Substitutions in a minibinder against CymR

The target is the bacterial HTH-type transcriptional regulator CymR: MMPLFSAKMEYALRSILYLAQQPSGLPVQSRDIAEAEHIPGPYLDQILAVLKRAGLVRSIRGVGGGYELARSPAQITVGGILRAFSGSKSFEPSEALVKDSASTTTIQCIRDFQKRTSEAIWRLLDATTIQNLLEQKRLLDQAQSIAPYL

The starting minibinder: SEEKFKKEFKEEVENQKKSFLRWFNFFKNIILKEKTLSDSEKKLAIKNVREGQKKQSMEDLKEFYELLKKEAQ

Predicted complex (target, then binder):
Amino acid sequence: MMPLFSAKMEYALRSILYLAQQPSGLPVQSRDIAEAEHIPGPYLDQILAVLKRAGLVRSIRGVGGGYELARSPAQITVGGILRAFSGSKSFEPSEALVKDSASTTTIQCIRDFQKRTSEAIWRLLDATTIQNLLEQKRLLDQAQSIAPYL
Amino acid sequence: SEEKFKKEFKEEVENQKKSFLRWFNFFKNIILKEKTLSDSEKKLAIKNVREGQKKQSMEDLKEFYELLKKEAQ
Repeated sequence: MMPLFSAKMEYALRSILYLAQQPSGLPVQSRDIAEAEHIPGPYLDQILAVLKRAGLVRSIRGVGGGYELARSPAQITVGGILRAFSGSKSFEPSEALVKDSASTTTIQCIRDFQKRTSEAIWRLLDATTIQNLLEQKRLLDQAQSIAPYL
Repeated sequence: SEEKFKKEFKEEVENQKKSFLRWFNFFKNIILKEKTLSDSEKKLAIKNVREGQKKQSMEDLKEFYELLKKEAQ
């Protein structure tokens, strides 16, 4: 099944990255995440509930409470985040699309290509940790600081 | 308020359009570069990706609309 990236999935990834950049032991309130990442509040609340159910974040009650990662950034993959929202993130060609084709061999060729592409994308997503993305961001930030002098 | 509701929904519709275009163009470019597919196979594959991305965006917008309705109570 082909992974599907939506704005909702992008919001989830940005939320996790934001939390991963915060000091350990300092939970972040949902409204602060929403403001920092420009995420609609109602969406963010739903997203955080899903991520909490999946064991990717945890909530801390009381004054000074909020959300924080439940696992280290090295233990969270992009594929794992997308799978927390499972069922609606992948699609298969409908039977109607098969009937619209002039050739069953053509449809099979496209399905085989889509399967190979999907498998390659999932391998990349499952191999990419939040720690990898943090390091990549650090390198890009350093490059932007140097770029004006080159 | 109703004005806040309309503004927030309109903003999210725009965000969904931007996300749709980014991911559709990403997959479209992969398909167009695939040498094992004919032009007709590429057209069908691109149509299939477009329909899948559109379905996901519409589902997300419907869900967001219902979330906003609950807040307006």

Every structure and binding outcome here is a model's prediction, and none has been measured in an experiment.

Candidate 1. W23M+L44D is made on the starting design, the first incumbent. Binder Trp23, in helix 1, rests against target Phe5 and hydrogen-bonds to target Glu10, while binder Leu44, in helix 2, lies on target Ile110. Predicted affinity is about the same, and the incumbent stays. Met23 keeps the Phe5 contact without the hydrogen bond, and Asp44 meets target Phe113 as the binder shifts. Binder Ser19 now bonds to Glu10, but binder Asn15 loses its bond to target Tyr11. Gains and losses plausibly cancel.

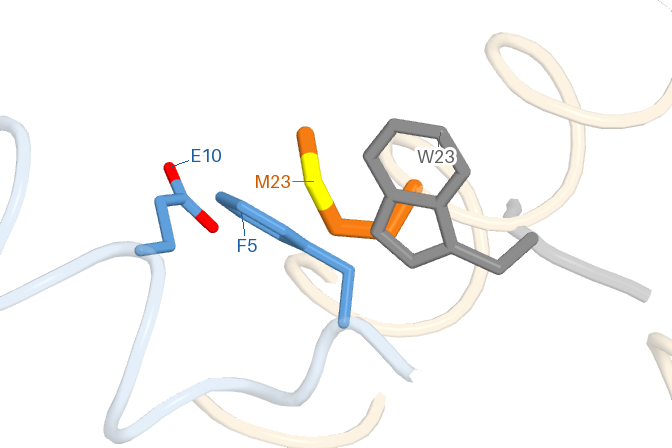
W23M beside target Phe5 and Glu10, with the old side chain gray, the new one orange and the target's residues blue. Each close-up shows one of several predicted models, with close polar atoms joined by dashes; the text counts only contacts that most of the models share.

Candidate 2. In R22I+E34D+L37F+Q56E, binder Arg22 starts with a salt bridge to target Glu10. The binder's loop residues Glu34 and Leu37 sit against target Phe113, and its Gln56 grazes target Leu4, Ser6 and Lys89. The set is predicted to be harmful. The model cannot place this binder reliably, so its new contacts are unknown. Isoleucine cannot form the salt bridge, and the loop may fit less well, but the causes cannot be separated.

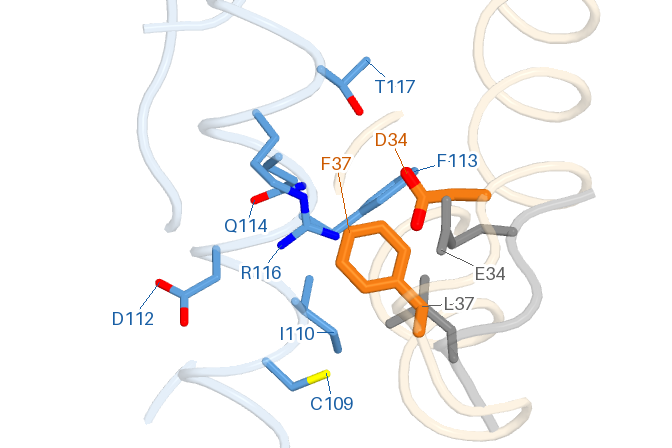
L37F and E34D, overlaid on the incumbent's pose, near target Cys109, Phe113 and Arg116.

Candidate 3. D60H replaces a helix 2 aspartate that hydrogen-bonds to target Ser6 and, through its backbone, to target Tyr43. The substitution is predicted to be harmless, though it brings no gain and is not kept. His60 retains the backbone bond and trades Ser6 for contact with target Lys8. The carboxylate therefore seems dispensable.

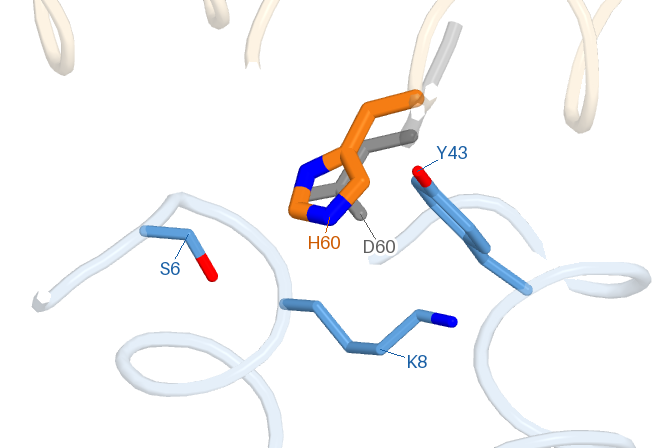
D60H with target Ser6, Lys8 and Tyr43.

Candidate 4. I31V+A45D+K47Y+L67R alters binder Ile31, which contacts target Phe113, and binder Leu67, which nestles against target Pro42, Tyr43 and Gln46. Binder Ala45 and Lys47 only brush target Ile110 and Asp100, respectively. Predicted affinity is much lower, and no dependable binding geometry emerges. Putting a charged arginine against the proline and tyrosine rings is one possible cause, and putting aspartate near the greasy Ile110 is another.

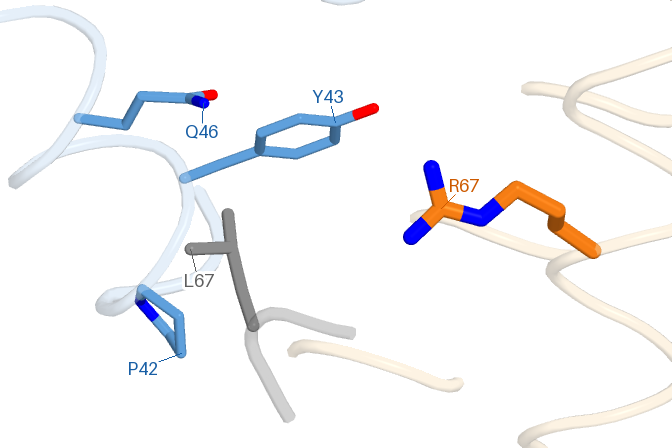
L67R, superimposed on the incumbent's pose, with target Pro42, Tyr43 and Gln46.

Candidate 5. W23Y+N48Q+E59P+L61T revisits binder Trp23, the partner of target Phe5 and Glu10, and changes binder Asn48, which lies against target Phe91 and Pro93. Binder Glu59 has no lasting contact, and binder Leu61 just reaches target Tyr43. The combination lowers predicted affinity and leaves the binder's placement uncertain. Proline lacks the backbone NH that a helix needs, so Pro59 may disrupt helix 2, although the other substitutions could contribute.

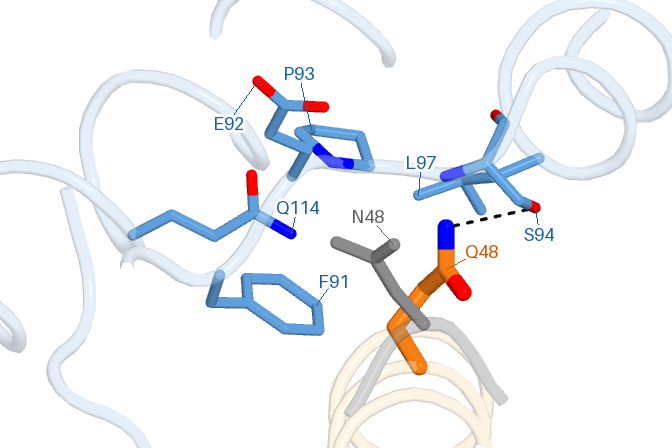
N48Q among target Phe91, Pro93, Ser94 and Leu97.

Candidate 6. E12S+E34Q changes two binder glutamates. Glu12 hydrogen-bonds to target Tyr11 and lies along both that ring and target Tyr43, while Glu34 leans on target Phe113. This pair is predicted to be harmful, and the model settles on no clear arrangement. Serine is probably too short to cover the tyrosines, but the loss of charge at position 34 may also matter.

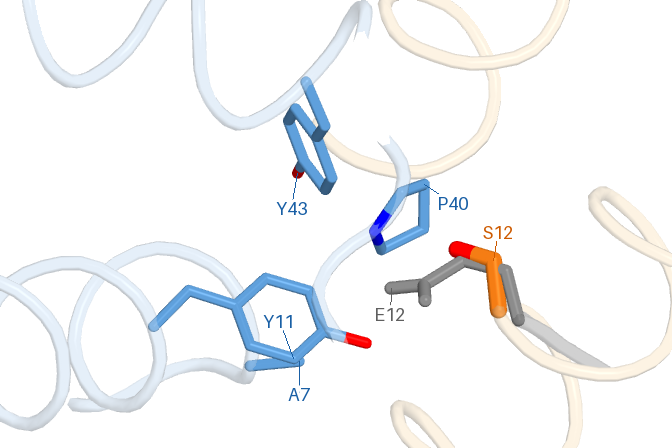
E12S next to target Tyr11 and Tyr43.

Candidate 7. A45R+L67F enlarges binder Ala45, at the fringe of target Ile110, and binder Leu67, seated on target Pro42, Tyr43 and Gln46. Predicted affinity is far lower. Without a trustworthy complex, crowding at either site is only a guess. Phenylalanine preserves the nonpolar character of position 67, so any problem there would more likely be one of shape.

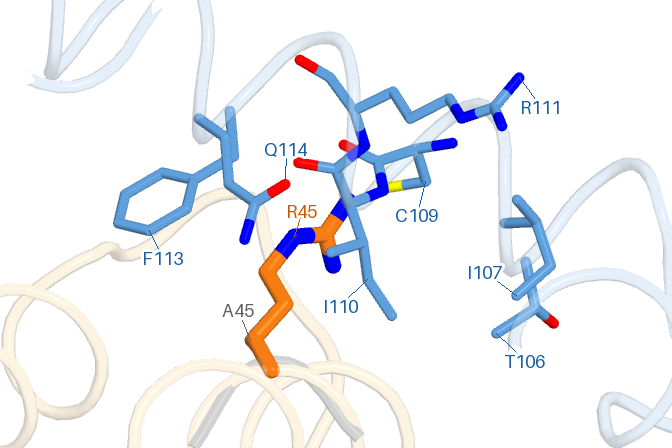
A45R, laid onto the incumbent's pose, near target Thr106, Ile110, Arg111 and Gln114.

Candidate 8. E12Q+F27S+L44E+L67H spans the interface. Binder Glu12 engages target Tyr11 and Tyr43, binder Phe27 covers target Met2 and Ile121, binder Leu44 meets target Ile110, and binder Leu67 meets target Pro42, Tyr43 and Gln46. Together these are predicted to be very harmful, and the binder's position is unresolved. Making several nonpolar anchors polar at once likely removes too much hydrophobic contact.

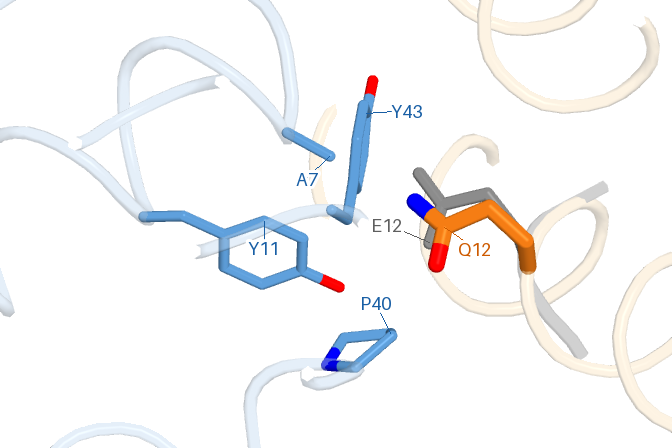
E12Q alongside target Tyr11 and Tyr43.

Candidate 9. Before E34K+Q56A+E63D+F64K, binder Glu34 touches target Phe113 and binder Gln56 skims target Leu4, Ser6 and Lys89. Binder Glu63 forms a salt bridge with target Lys8 and a hydrogen bond with target Gln46, and binder Phe64 rests on target Pro40 and Tyr43. The result is a much lower predicted affinity, with no reliable docking. Lys64 gives up an aromatic surface and brings positive charge toward Lys8, while the shorter Asp63 may not reach its partners. Either could contribute, as could the charge reversal at position 34.

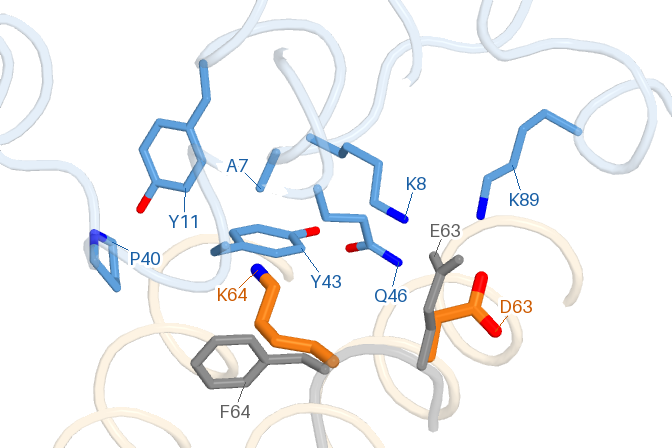
E63D and F64K with target Lys8, Pro40, Tyr43 and Gln46.

Candidate 10. Q53L+F64Y changes binder Gln53, which lightly touches target Leu4 and Phe5, and binder Phe64, the ring against target Pro40 and Tyr43. Predicted affinity is higher, and this becomes the incumbent. Tyr64 keeps the same partners, and Leu53 still makes only light contact. Elsewhere, binder Ser19 gains a hydrogen bond to target Glu10, binder Trp23 settles against that residue, and binder Ile30 reaches target Phe113. Leucine may suit its nonpolar neighbors better than glutamine, but the local contacts do not explain the gain or show which substitution supplies it.

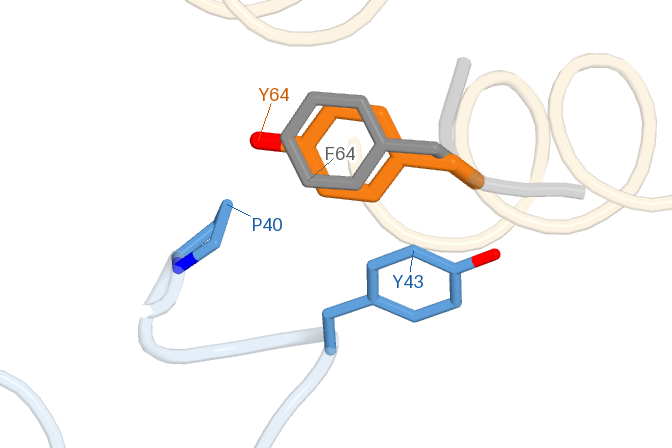
F64Y against target Pro40 and Tyr43.

Candidate 11. E12K+S19L+T36W+D60M replaces a series of hydrogen-bonding binder residues. Glu12 bonds to target Tyr11, Ser19 to target Glu10 and the backbone of target Ala7, Thr36 to target Arg116, and Asp60 to target Ser6. The set is predicted to be strongly harmful, and the model finds no convincing placement. Charge reversal at position 12 and leucine's bulk against Ala7 are plausible causes, though neither is tested alone.

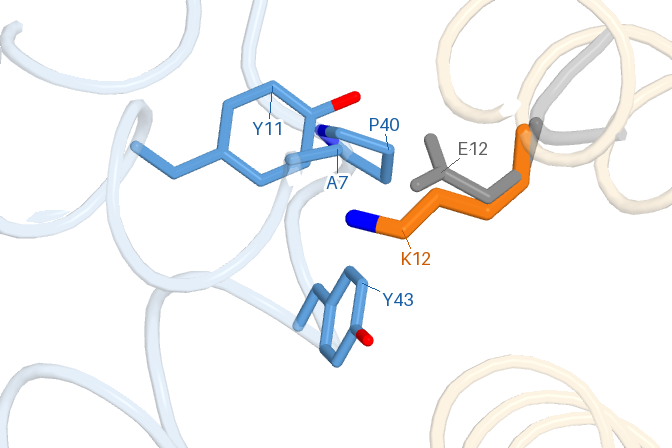
E12K, overlaid on the incumbent's pose, with target Tyr11 and Tyr43.

Candidate 12. E34N+E41D shortens two binder side chains. In this incumbent, Glu34 lies on target Phe113 and forms a salt bridge with target Arg116, while Glu41 contacts target Cys109. Predicted affinity is lower with the pair. Asn34 keeps Phe113 but loses the salt bridge, and Asp41 only skirts target Thr106, Cys109 and Ile110. Binder Thr36 also loses its bond to Arg116. This target helix seems to favor glutamate's reach, and perhaps its charge near Arg116.

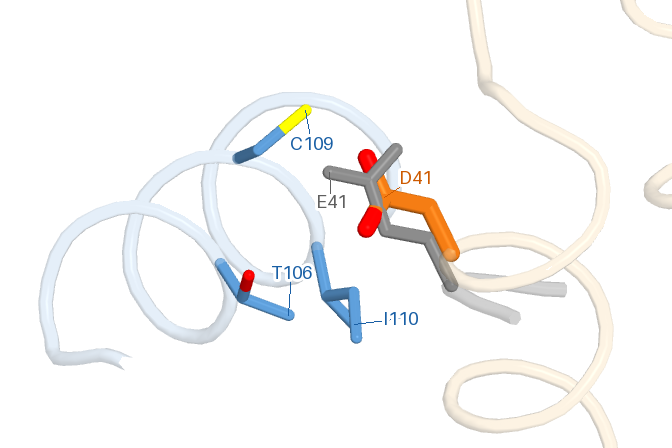
E41D near target Thr106, Cys109 and Ile110.

Candidate 13. S19A removes the helix 1 hydroxyl that bonds to target Glu10 and the backbone of target Ala7. On its own it is predicted to be helpful, and it joins the incumbent. Ala19 stays against Ala7 without either hydrogen bond. Binder Asn48 picks up target Phe91, while the contacts of binder Trp23 with Glu10 and binder Ile30 with target Phe113 fade. Alanine favors a helix and is easier to bury than serine, which may outweigh the lost bonds.

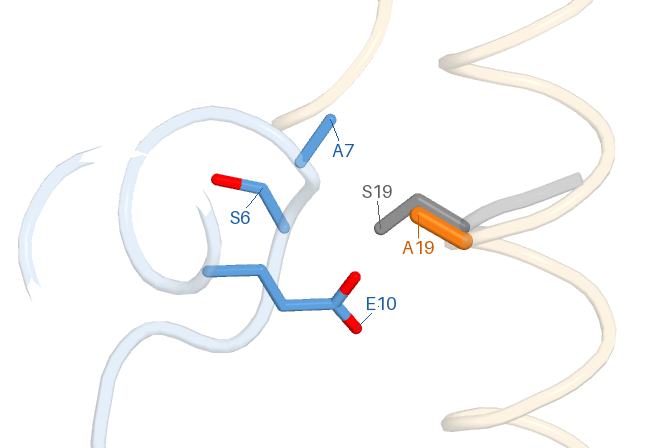
S19A beside target Ser6, Ala7 and Glu10.

Candidate 14. F27L takes the ring from a helix 1 residue that now contacts target Met2, Phe5 and Ile121. Predicted affinity is far lower. Leu27 hardly reaches Met2 and Ile121 and loses Phe5, while binder Leu37 loses target Cys109. In this setting, the smaller side chain apparently leaves a hydrophobic patch underfilled.

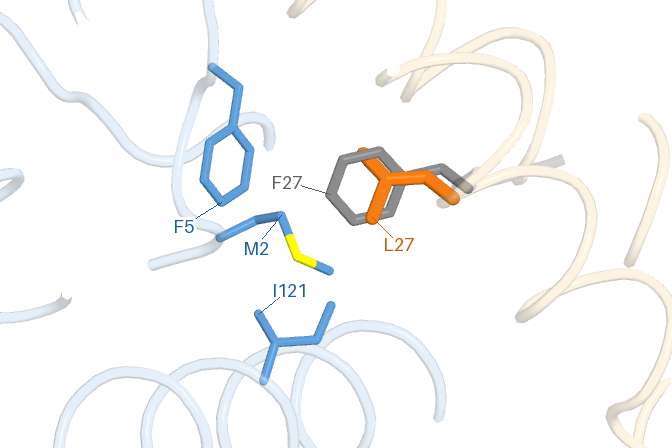
F27L with target Met2, Phe5 and Ile121.

Candidate 15. Q16E+F26I+F27L+E59K again changes binder Phe27, with its contacts to target Met2, Phe5 and Ile121. Binder Gln16 brushes target Ala7, Lys8 and Tyr43, binder Phe26 brushes Ile121, and binder Glu59 has no persistent partner. Predicted affinity is higher, so all four are carried into the incumbent. Leu27 now sits against target Phe91. Binder Trp23 exchanges its Glu10 bond for one to the backbone of target Pro3 and rests on that proline, and binder Ala19 adds target Ser6. Glu16 is only near Ser6 and Ala7, Lys59 grazes target Gly87, and Ile26 holds no regular contact. The substitution so costly in candidate 14 is thus accommodated, probably because this region repacks and gives leucine a different partner. Which companion allows this is unknown.

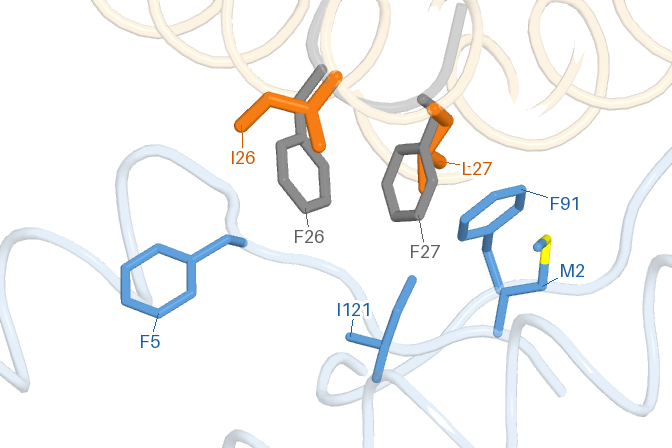
F27L and F26I with target Met2, Phe5, Phe91 and Ile121.

Candidate 16. T36S trims a binder loop residue that now only grazes target Arg116. Predicted affinity is essentially unchanged, and the incumbent keeps threonine. Ser36 makes the same faint contact, suggesting that the methyl group contributes little.

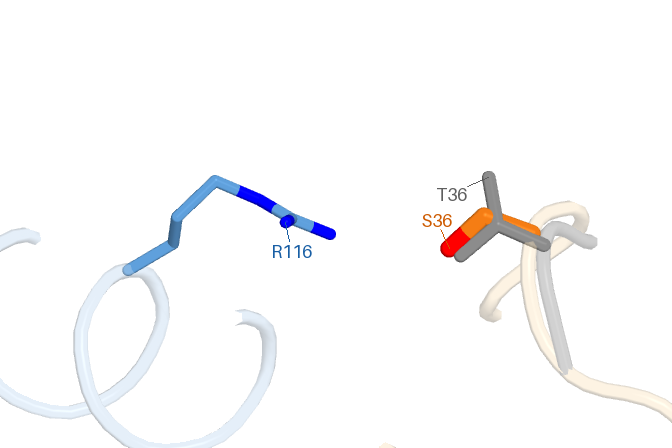
T36S near target Arg116.

Candidate 17. L27T+I31V shrinks binder Leu27, on target Phe91, and binder Ile31, on target Phe113. The two together are predicted to be harmful. Val31 still contacts Phe113, but Thr27 leaves Phe91 and merely skims target Met2. Binder Asn48 loses a backbone hydrogen bond with target Ser94, while binder Ile30 gains target Thr117. The small, polar threonine is the likelier cause, although the substitutions are not tested apart.

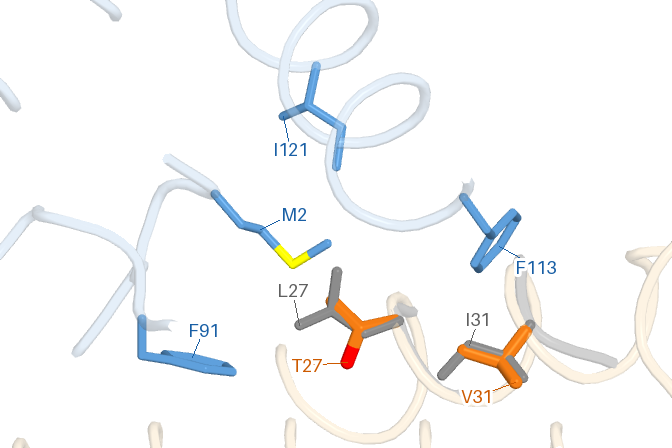
L27T and I31V among target Met2, Phe91, Phe113 and Ile121.

Candidate 18. K10E reverses the charge of binder Lys10, a helix 1 residue with no sustained target contact. It is predicted to be harmless but no improvement, and is not kept. The new glutamate also stays clear of the target, which likely explains the indifference.

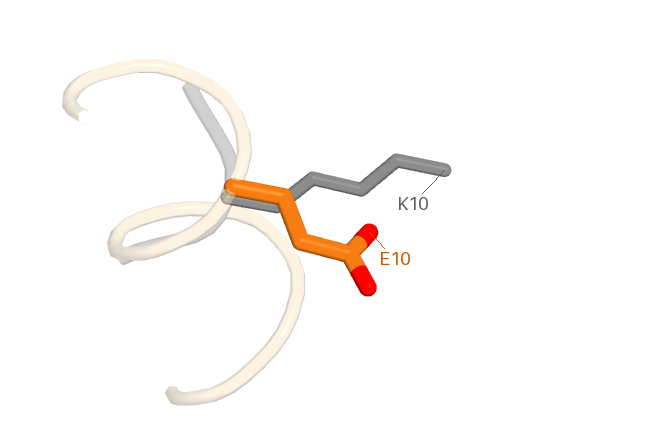
K10E, with no target residue close enough to draw.

The best design overall is candidate 15, which carries Q16E+S19A+F26I+F27L+Q53L+E59K+F64Y. Its predicted affinity is much higher than that of the starting design, and its interface is modelled with confidence.

Its sequence: SEEKFKKEFKEEVENEKKAFLRWFNILKNIILKEKTLSDSEKKLAIKNVREGLKKQSMKDLKEYYELLKKEAQ

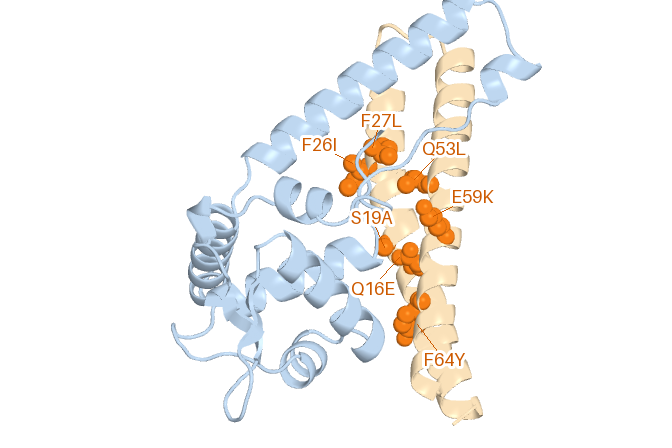
The final complex, with the target pale blue, the binder pale orange and the side chains that differ from the start as orange spheres.

For CymR, the predictions favor nonpolar side chains over the target's N-terminal segment and its loop around Phe91. Binder Trp23 covers target Pro3, Leu4, Phe5 and Ile121, and binder Leu27, Val49 and Leu53 gather around Phe91. Position 27 does best with a sizeable hydrophobic residue, and the choice between phenylalanine and leucine depends on the rest of the binder. At position 19, against target Ser6 and Ala7, alanine is favored over serine, the only gain traced to a single substitution.

On one flank, binder Ile31, Leu37, Glu41 and Leu44 line the target helix bearing Ile110 and Phe113. Binder Glu34 pairs with target Arg116, and binder Asn48 and Glu51 hydrogen-bond to target Ser94. On the other flank, the predictions favor an aromatic residue at position 64 and leucine at position 67 around target Tyr43. Polar partners complete the interface: binder Glu12 and Asn15 for target Tyr11, binder Arg22 for target Glu10, and binder Glu63 for target Lys8.

The predictions argue against making several hydrophobic anchors polar, shortening the interface glutamates, or placing proline within a helix. Every candidate that replaces binder Glu12, Glu34 or Leu67 has lower predicted affinity, but these warnings all come from combined substitutions and prove no single position essential. Binder positions 10, 36 and 60 each tolerate the one replacement tested there alone.